# Fitting a helical minibinder to a clostridial protein

Our target is an ADP ribosyltransferase domain-containing protein from Clostridium sp. The site we are looking at is a patch of strands rich in aromatic side chains, with charged residues and polar loops around them.

Here is the target: MKGVSNPKLDIINNSDDWIKSLSKEEIDSLYKYQSNDIYERLNSGLRNGEIDDDLIETIKNLDSAISKGNINGEIELYRGFTKEDIIENWDKIIKNQEYTFRDKGYVSTSLKPSVADNFAMLNDEDGIFAYIKVSNSNGANINAIGSIGEAEILLERGLKYTITKAWEENGYKYVIMEVRK

And here is our 75-residue starting binder: GKIDRKIAKTIAKIARLQRILAEVIERKRRRGPGEADEIEKDEVQILMSEAAIAANRRRLARLLARRARGEDDDD

The predicted pose of the binder on its target:
Amino acid sequence: MKGVSNPKLDIINNSDDWIKSLSKEEIDSLYKYQSNDIYERLNSGLRNGEIDDDLIETIKNLDSAISKGNINGEIELYRGFTKEDIIENWDKIIKNQEYTFRDKGYVSTSLKPSVADNFAMLNDEDGIFAYIKVSNSNGANINAIGSIGEAEILLERGLKYTITKAWEENGYKYVIMEVRK
Amino acid sequence: GKIDRKIAKTIAKIARLQRILAEVIERKRRRGPGEADEIEKDEVQILMSEAAIAANRRRLARLLARRARGEDDDD
């Protein structure tokens, strides 16, 4: 057994099978998550350890749905975000070219680099443009069920992200990150 | 009007991104042996700058079409 096919095409081409594998509860939870109010409460709760009772079942269903979405091989994903500890430690990160953190929440990414620009620019100059190398992890093409995000891939919660390269260009912060279980 | 300000800002952003892209392409071309990490940063910067230019060109086209229709929606 051999050559790895194109992992990005595999995710897109396998989306119908992924959708068919989902229960009604899993589908409902994916739609619920995409509400502006719900994903903010849910991820804040996960990151702070204070999960609202009405979201516990949603998290269980999201974990189950995402676990059915496989990323076989390495793909690059893009994310624009802000993160206080990265911003506060930026000079040290630039010097060390290494910083690792765990995100206890679900991380929304995109197959399209332009999505990172939109999110990062909307959060002004504290925005971070991320190029994320994901290897053999679970992630779900939620764009296939009509997510608001363009070409959105939702990564499982609790992953470790390692910044391996960091730089500035014209006042904007850029990182290359690796994701491993 | 307010749509004219949005158009001007979008044009300025494209111009800034084009300058960044040109500088990074030239910087990458001058990289030498032992600069693999810097080359990868430059490659990612080029990719993201090209994508941002394309996205802002689409935004500009939408703004120009709205202005041609007489719209002055500032939000």

Every structure and binding effect we discuss is predicted by computer, and none is measured. The binder meets the site with two helices. Each step makes replacements in the incumbent, the best design so far, and only an improvement is carried forward.

## The charged rim and its neighbors

We begin with binder lysine 13 to isoleucine. This first-helix lysine forms a salt bridge with target Asp117 and rests against Met121. Predicted binding is sharply reduced, and no reliable pose emerges. Isoleucine cannot pair with aspartate, so the lost charge is a plausible cause.

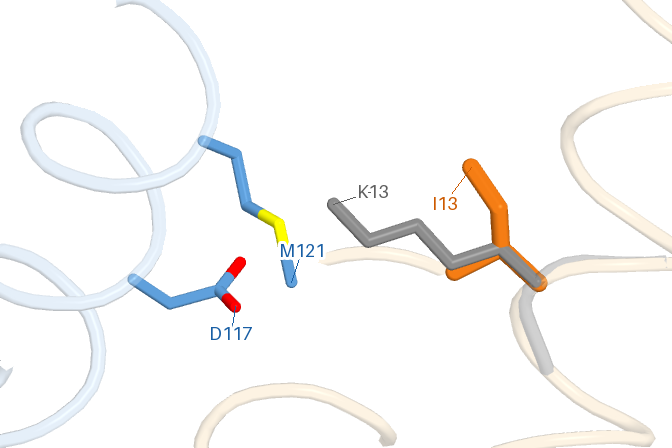
Lysine 13 to isoleucine is overlaid on the earlier pose, with the old side chain gray, the new one orange, and target Asp117 and Met121 blue. The close-ups each come from a single predicted structure, whose polar contacts are dashed; the text follows the consensus of the predictions, so the two can differ.

Next come arginine 27 to tyrosine and alanine 55 to aspartate. The arginine, on the first helix, pairs with target Glu169; the alanine, on the second, grazes Ser114. The variant underperforms badly in silico and cannot be placed with confidence. Either losing a salt bridge or introducing an acid could be responsible.

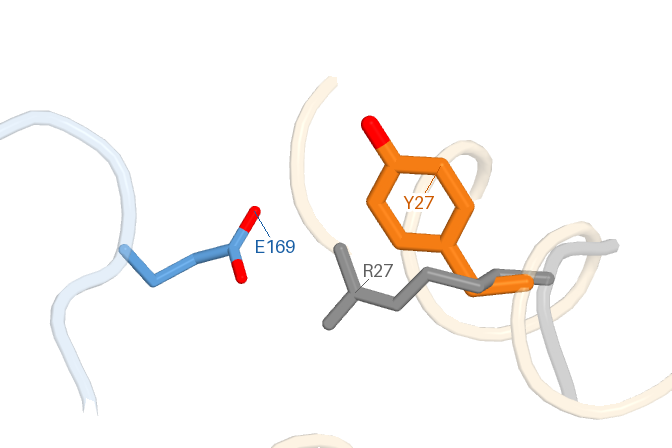
Arginine 27 to tyrosine is overlaid beside target Glu169.

Now take isoleucine 20 to methionine with glutamate 40 to proline. The first-helix isoleucine lies against target Glu169 and Asn170, while the second-helix glutamate bridges Lys133 and Lys165 and touches Ile176. This is computed to be strongly unfavorable, leaving the pose uncertain. Proline cannot make those bridges and may distort the helix, though methionine could contribute too.

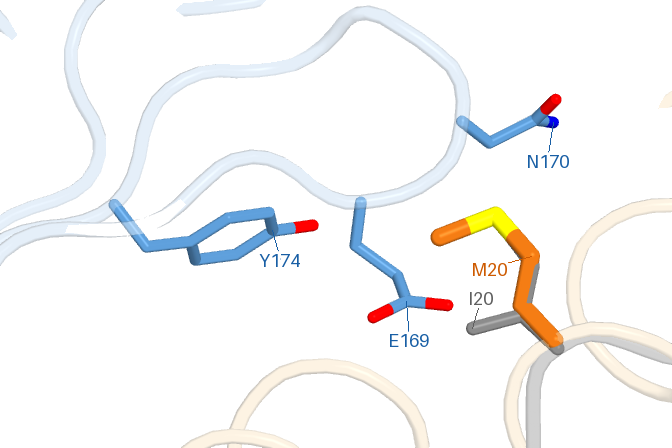
Isoleucine 20 to methionine is superimposed near target Glu169, Asn170 and Tyr174.

## The second helix across the strands

Our next step combines lysine 41 to isoleucine and leucine 47 to arginine. The lysine hydrogen-bonds to target Gln97 and lies along Lys165 and Trp167; the leucine nestles among Tyr78, Pro113 and Tyr131. The pair is expected to reduce affinity greatly. We have no dependable structure, but burying a charge in that hydrophobic patch is a likely cost.

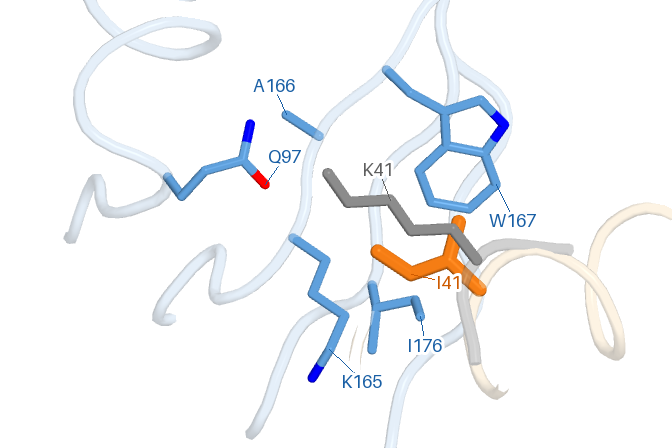
Lysine 41 to isoleucine is overlaid among target Gln97, Lys165 and Trp167.

What about leucine 47 to isoleucine, in that same patch, with alanine 54 to isoleucine, where the alanine has no consistent partner? This design outperforms the start by a wide margin in silico and becomes the incumbent. Binder Ile47 retains target Tyr78 and Pro113, while Ile54 still lacks a lasting contact. Elsewhere, binder Lys13 gains a hydrogen bond to the target's Leu122 backbone and binder Arg16 pairs with Asp124, although binder Gln45 loses its bond to Tyr174. The new shapes may seat the helices better, but we cannot credit either replacement alone.

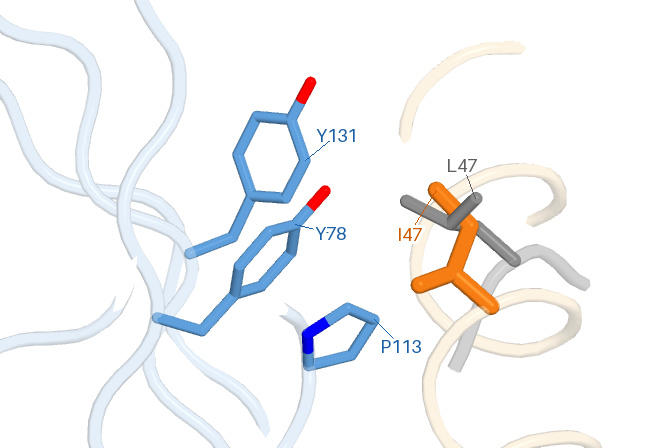
Leucine 47 to isoleucine appears with target Tyr78, Pro113 and Tyr131.

We now try lysine 41 to isoleucine by itself. In the incumbent, this lysine leans on target Lys165 and Trp167. The replacement is expected to hurt binding. Isoleucine keeps both neighbors, and binder Gln45 regains its bond to Tyr174, but the first helix loses contacts with target Leu122, Asp124 and Tyr172. Perhaps this position influences how both helices sit.

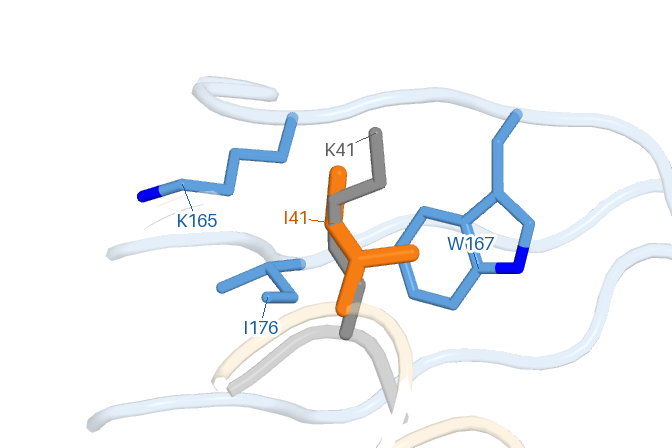
Lysine 41 to isoleucine is shown against target Lys165, Trp167 and Ile176.

Then comes lysine 41 to leucine, at the same spot, with alanine 55 to threonine. That alanine now touches target Ala116 and Ala120. Predicted binding is greatly reduced, with no trustworthy pose. Leucine may be another poor substitute for lysine, or threonine may crowd a tight space.

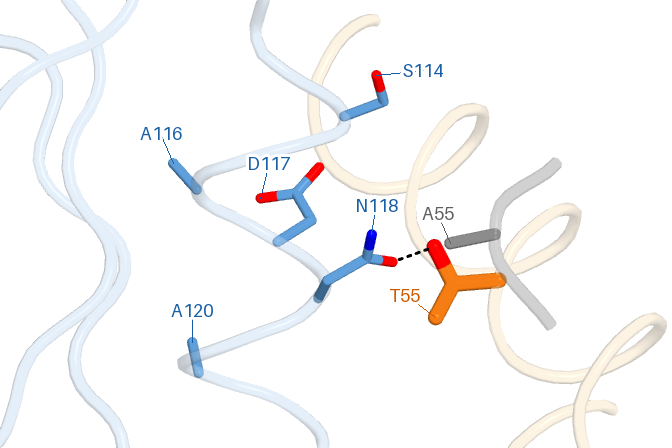
Alanine 55 to threonine is drawn near target Ser114, Ala116 and Ala120.

Consider isoleucine 20 to lysine with lysine 41 to proline. The isoleucine contacts target Asn170 and Tyr172, and the original lysine still meets Lys165 and Trp167. The combination is computed to be highly unfavorable, and its placement is unresolved. A proline within the helix is one suspect, and the lost nonpolar contact another.

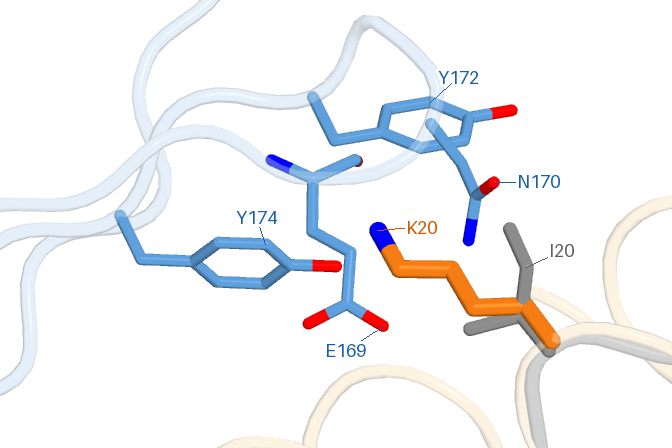
Isoleucine 20 to lysine is superimposed beside target Asn170 and Tyr172.

Next we swap isomers: isoleucine 47 to leucine and isoleucine 54 to leucine. The former touches target Tyr78 and Pro113; the latter has no regular partner. In silico, this underperforms the incumbent severely. Binder Leu47 keeps those neighbors, yet the pose moves, separating binder Lys13 from target Leu122 and binder Met48 from Tyr131. Side-chain branching seems to matter at one or both positions.

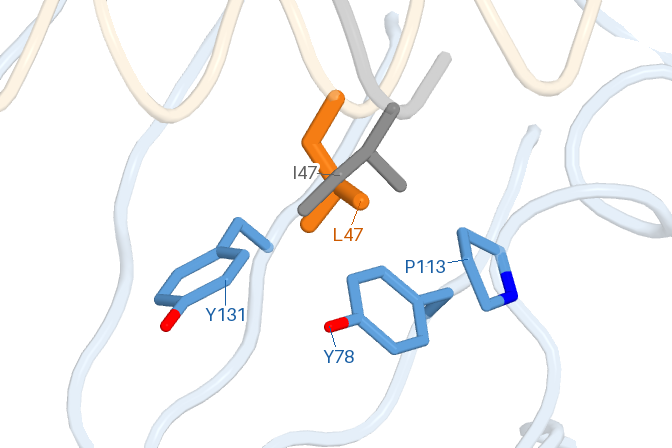
Isoleucine 47 to leucine sits among target Tyr78, Pro113 and Tyr131.

## The aromatic center and its edges

We turn to serine 49 to alanine, on the second helix, where the serine just brushes target Tyr174. Predicted binding is improved, and we have a new incumbent. The alanine makes no persistent contact, and a few interactions disappear elsewhere, so contacts do not explain the gain. Alanine's preference for helices might.

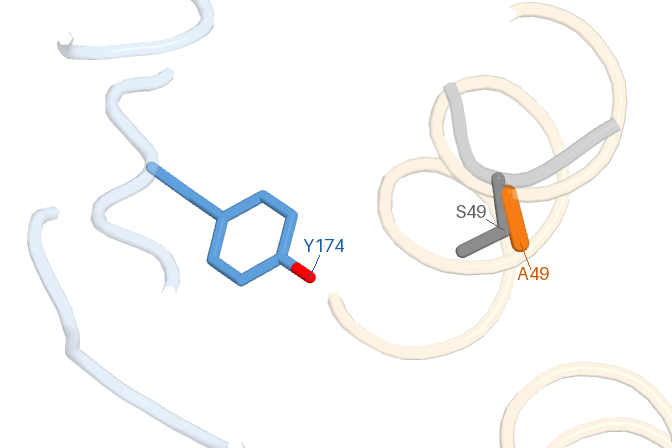
Serine 49 to alanine is shown beside target Tyr174.

On the first helix, we pair isoleucine 20 to methionine with arginine 27 to alanine. The isoleucine touches target Asn170, and the arginine bridges to Glu169. These replacements are expected to hurt binding considerably, and no convincing pose results. Alanine cannot supply the salt bridge, and flexible methionine may fit less snugly; we cannot separate the two.

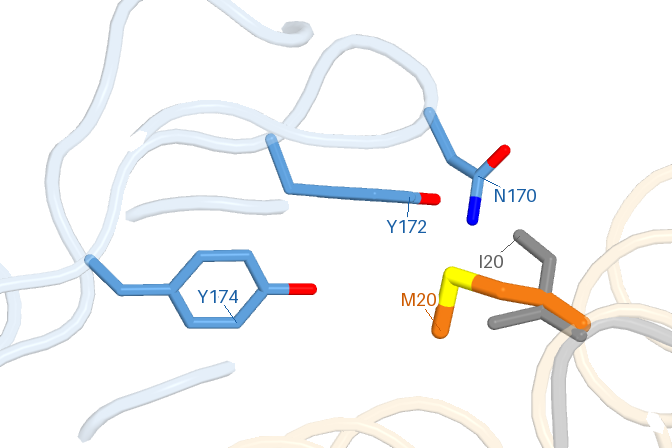
Isoleucine 20 to methionine is overlaid near target Asn170, Tyr172 and Tyr174.

Now for isoleucine 47 to methionine. Here the isoleucine contacts target Tyr78, Pro113 and Tyr131. The change is computed to be very unfavorable, with no well-defined complex. Both side chains are hydrophobic, so this patch apparently selects for shape as well.

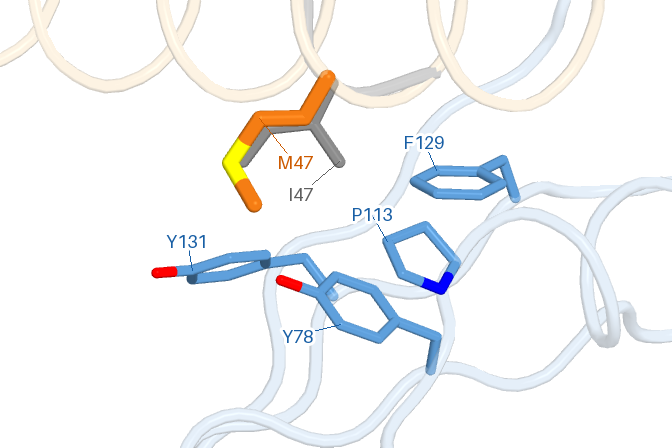
Isoleucine 47 to methionine is superimposed among target Tyr78, Pro113, Phe129 and Tyr131.

Another step joins methionine 48 to arginine with arginine 59 to lysine. The methionine lies against target Phe129, Tyr172 and Tyr174, while binder Arg59, farther along the second helix, has no stable contact. Predicted binding is steeply reduced, and the binder cannot be reliably positioned. A charge in the aromatic cluster is the likelier cause, though it is not tested alone.

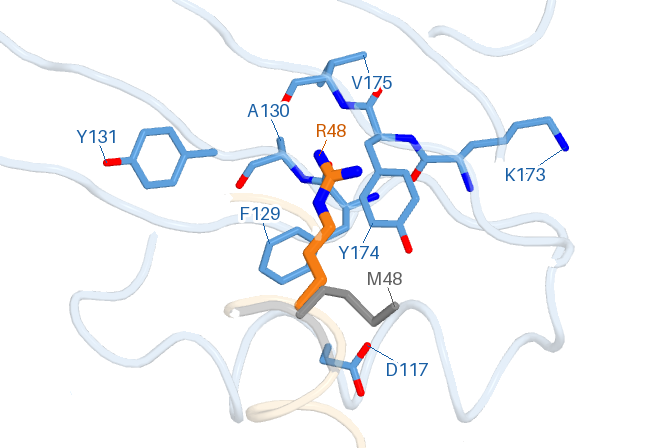
Methionine 48 to arginine is overlaid against target Phe129, Tyr131 and Tyr174.

What happens with alanine 52 to arginine? This second-helix alanine makes no sustained contact in the incumbent. The replacement is expected to reduce affinity substantially. Without a credible pose we can only infer why: there may be too little room for a long, charged side chain.

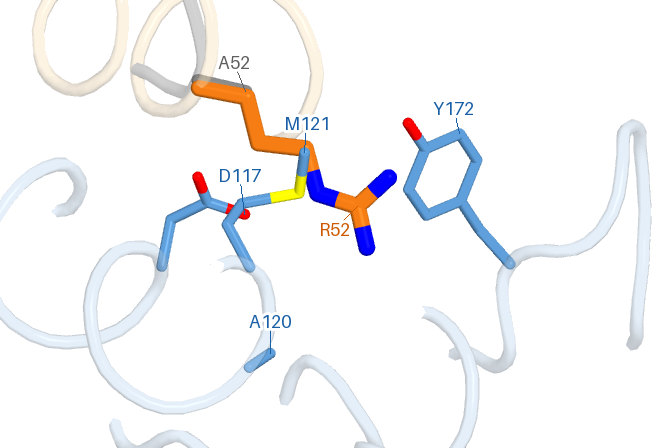
Alanine 52 to arginine is superimposed near target Asp117, Ala120, Met121 and Tyr172.

Now take glutamine 45 to methionine with methionine 48 to phenylalanine. The glutamine hydrogen-bonds to target Trp167 and lies against it, Glu169 and Tyr174; binder Met48 faces Phe129, Tyr172 and Tyr174. Together, the replacements are expected to enhance affinity, and both are kept. Each retains its neighbors, although the hydrogen bond goes. Better nonpolar and ring-to-ring packing may outweigh that loss, with each residue's share unknown.

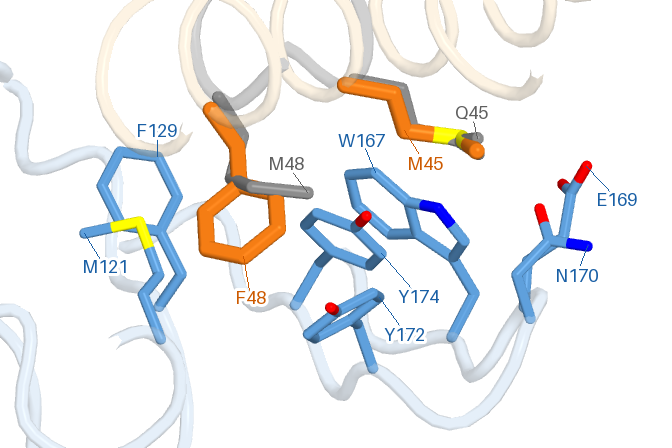
Glutamine 45 to methionine and methionine 48 to phenylalanine appear with target Phe129, Trp167, Glu169, Tyr172 and Tyr174.

## The whole interface

That incumbent is our best design, far outperforming the start in silico, with a confidently predicted interface. It carries Met45, Ile47, Phe48, Ala49 and Ile54 as its replacements.

Here is its sequence: GKIDRKIAKTIAKIARLQRILAEVIERKRRRGPGEADEIEKDEVMIIFAEAAIIANRRRLARLLARRARGEDDDD

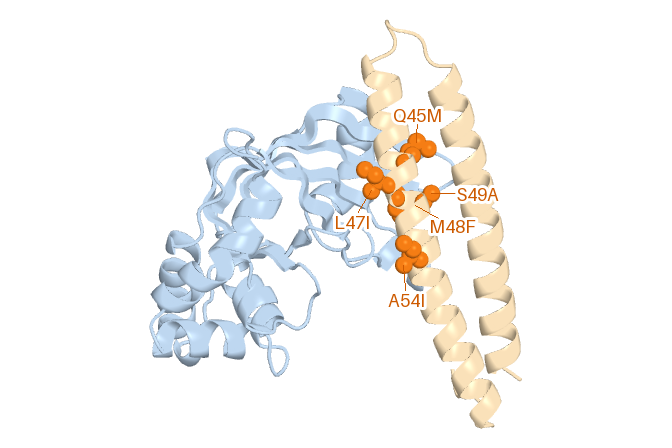
The final complex shows the target in pale blue and the binder in pale orange, with side chains that differ from the start as orange spheres.

So what does this target want? The predictions favor a hydrophobic stripe along the binder's second helix: Val44 and Met45 against target Trp167, branched Ile47 against Tyr78, Pro113 and Tyr131, and aromatic Phe48 among Phe129, Tyr172 and Tyr174. Nearby, the favored binder has small alanines at 49, 51, 52 and 55, and its Ile54 now reaches target Ser114.

Around that stripe, they favor complementary charges: binder Lys9 and Lys13 with target Asp124, binder Arg27 with Glu169, and binder Asp37 and Glu40 with Lys165, with Glu40 also reaching Lys133. They also favor retaining binder Lys41 and, less certainly, Ile20. The things to avoid are isoleucine at 13 or 41, methionine at 47 and arginine at 52, and, judging only from paired replacements, prolines in the second helix and charges in the hydrophobic stripe.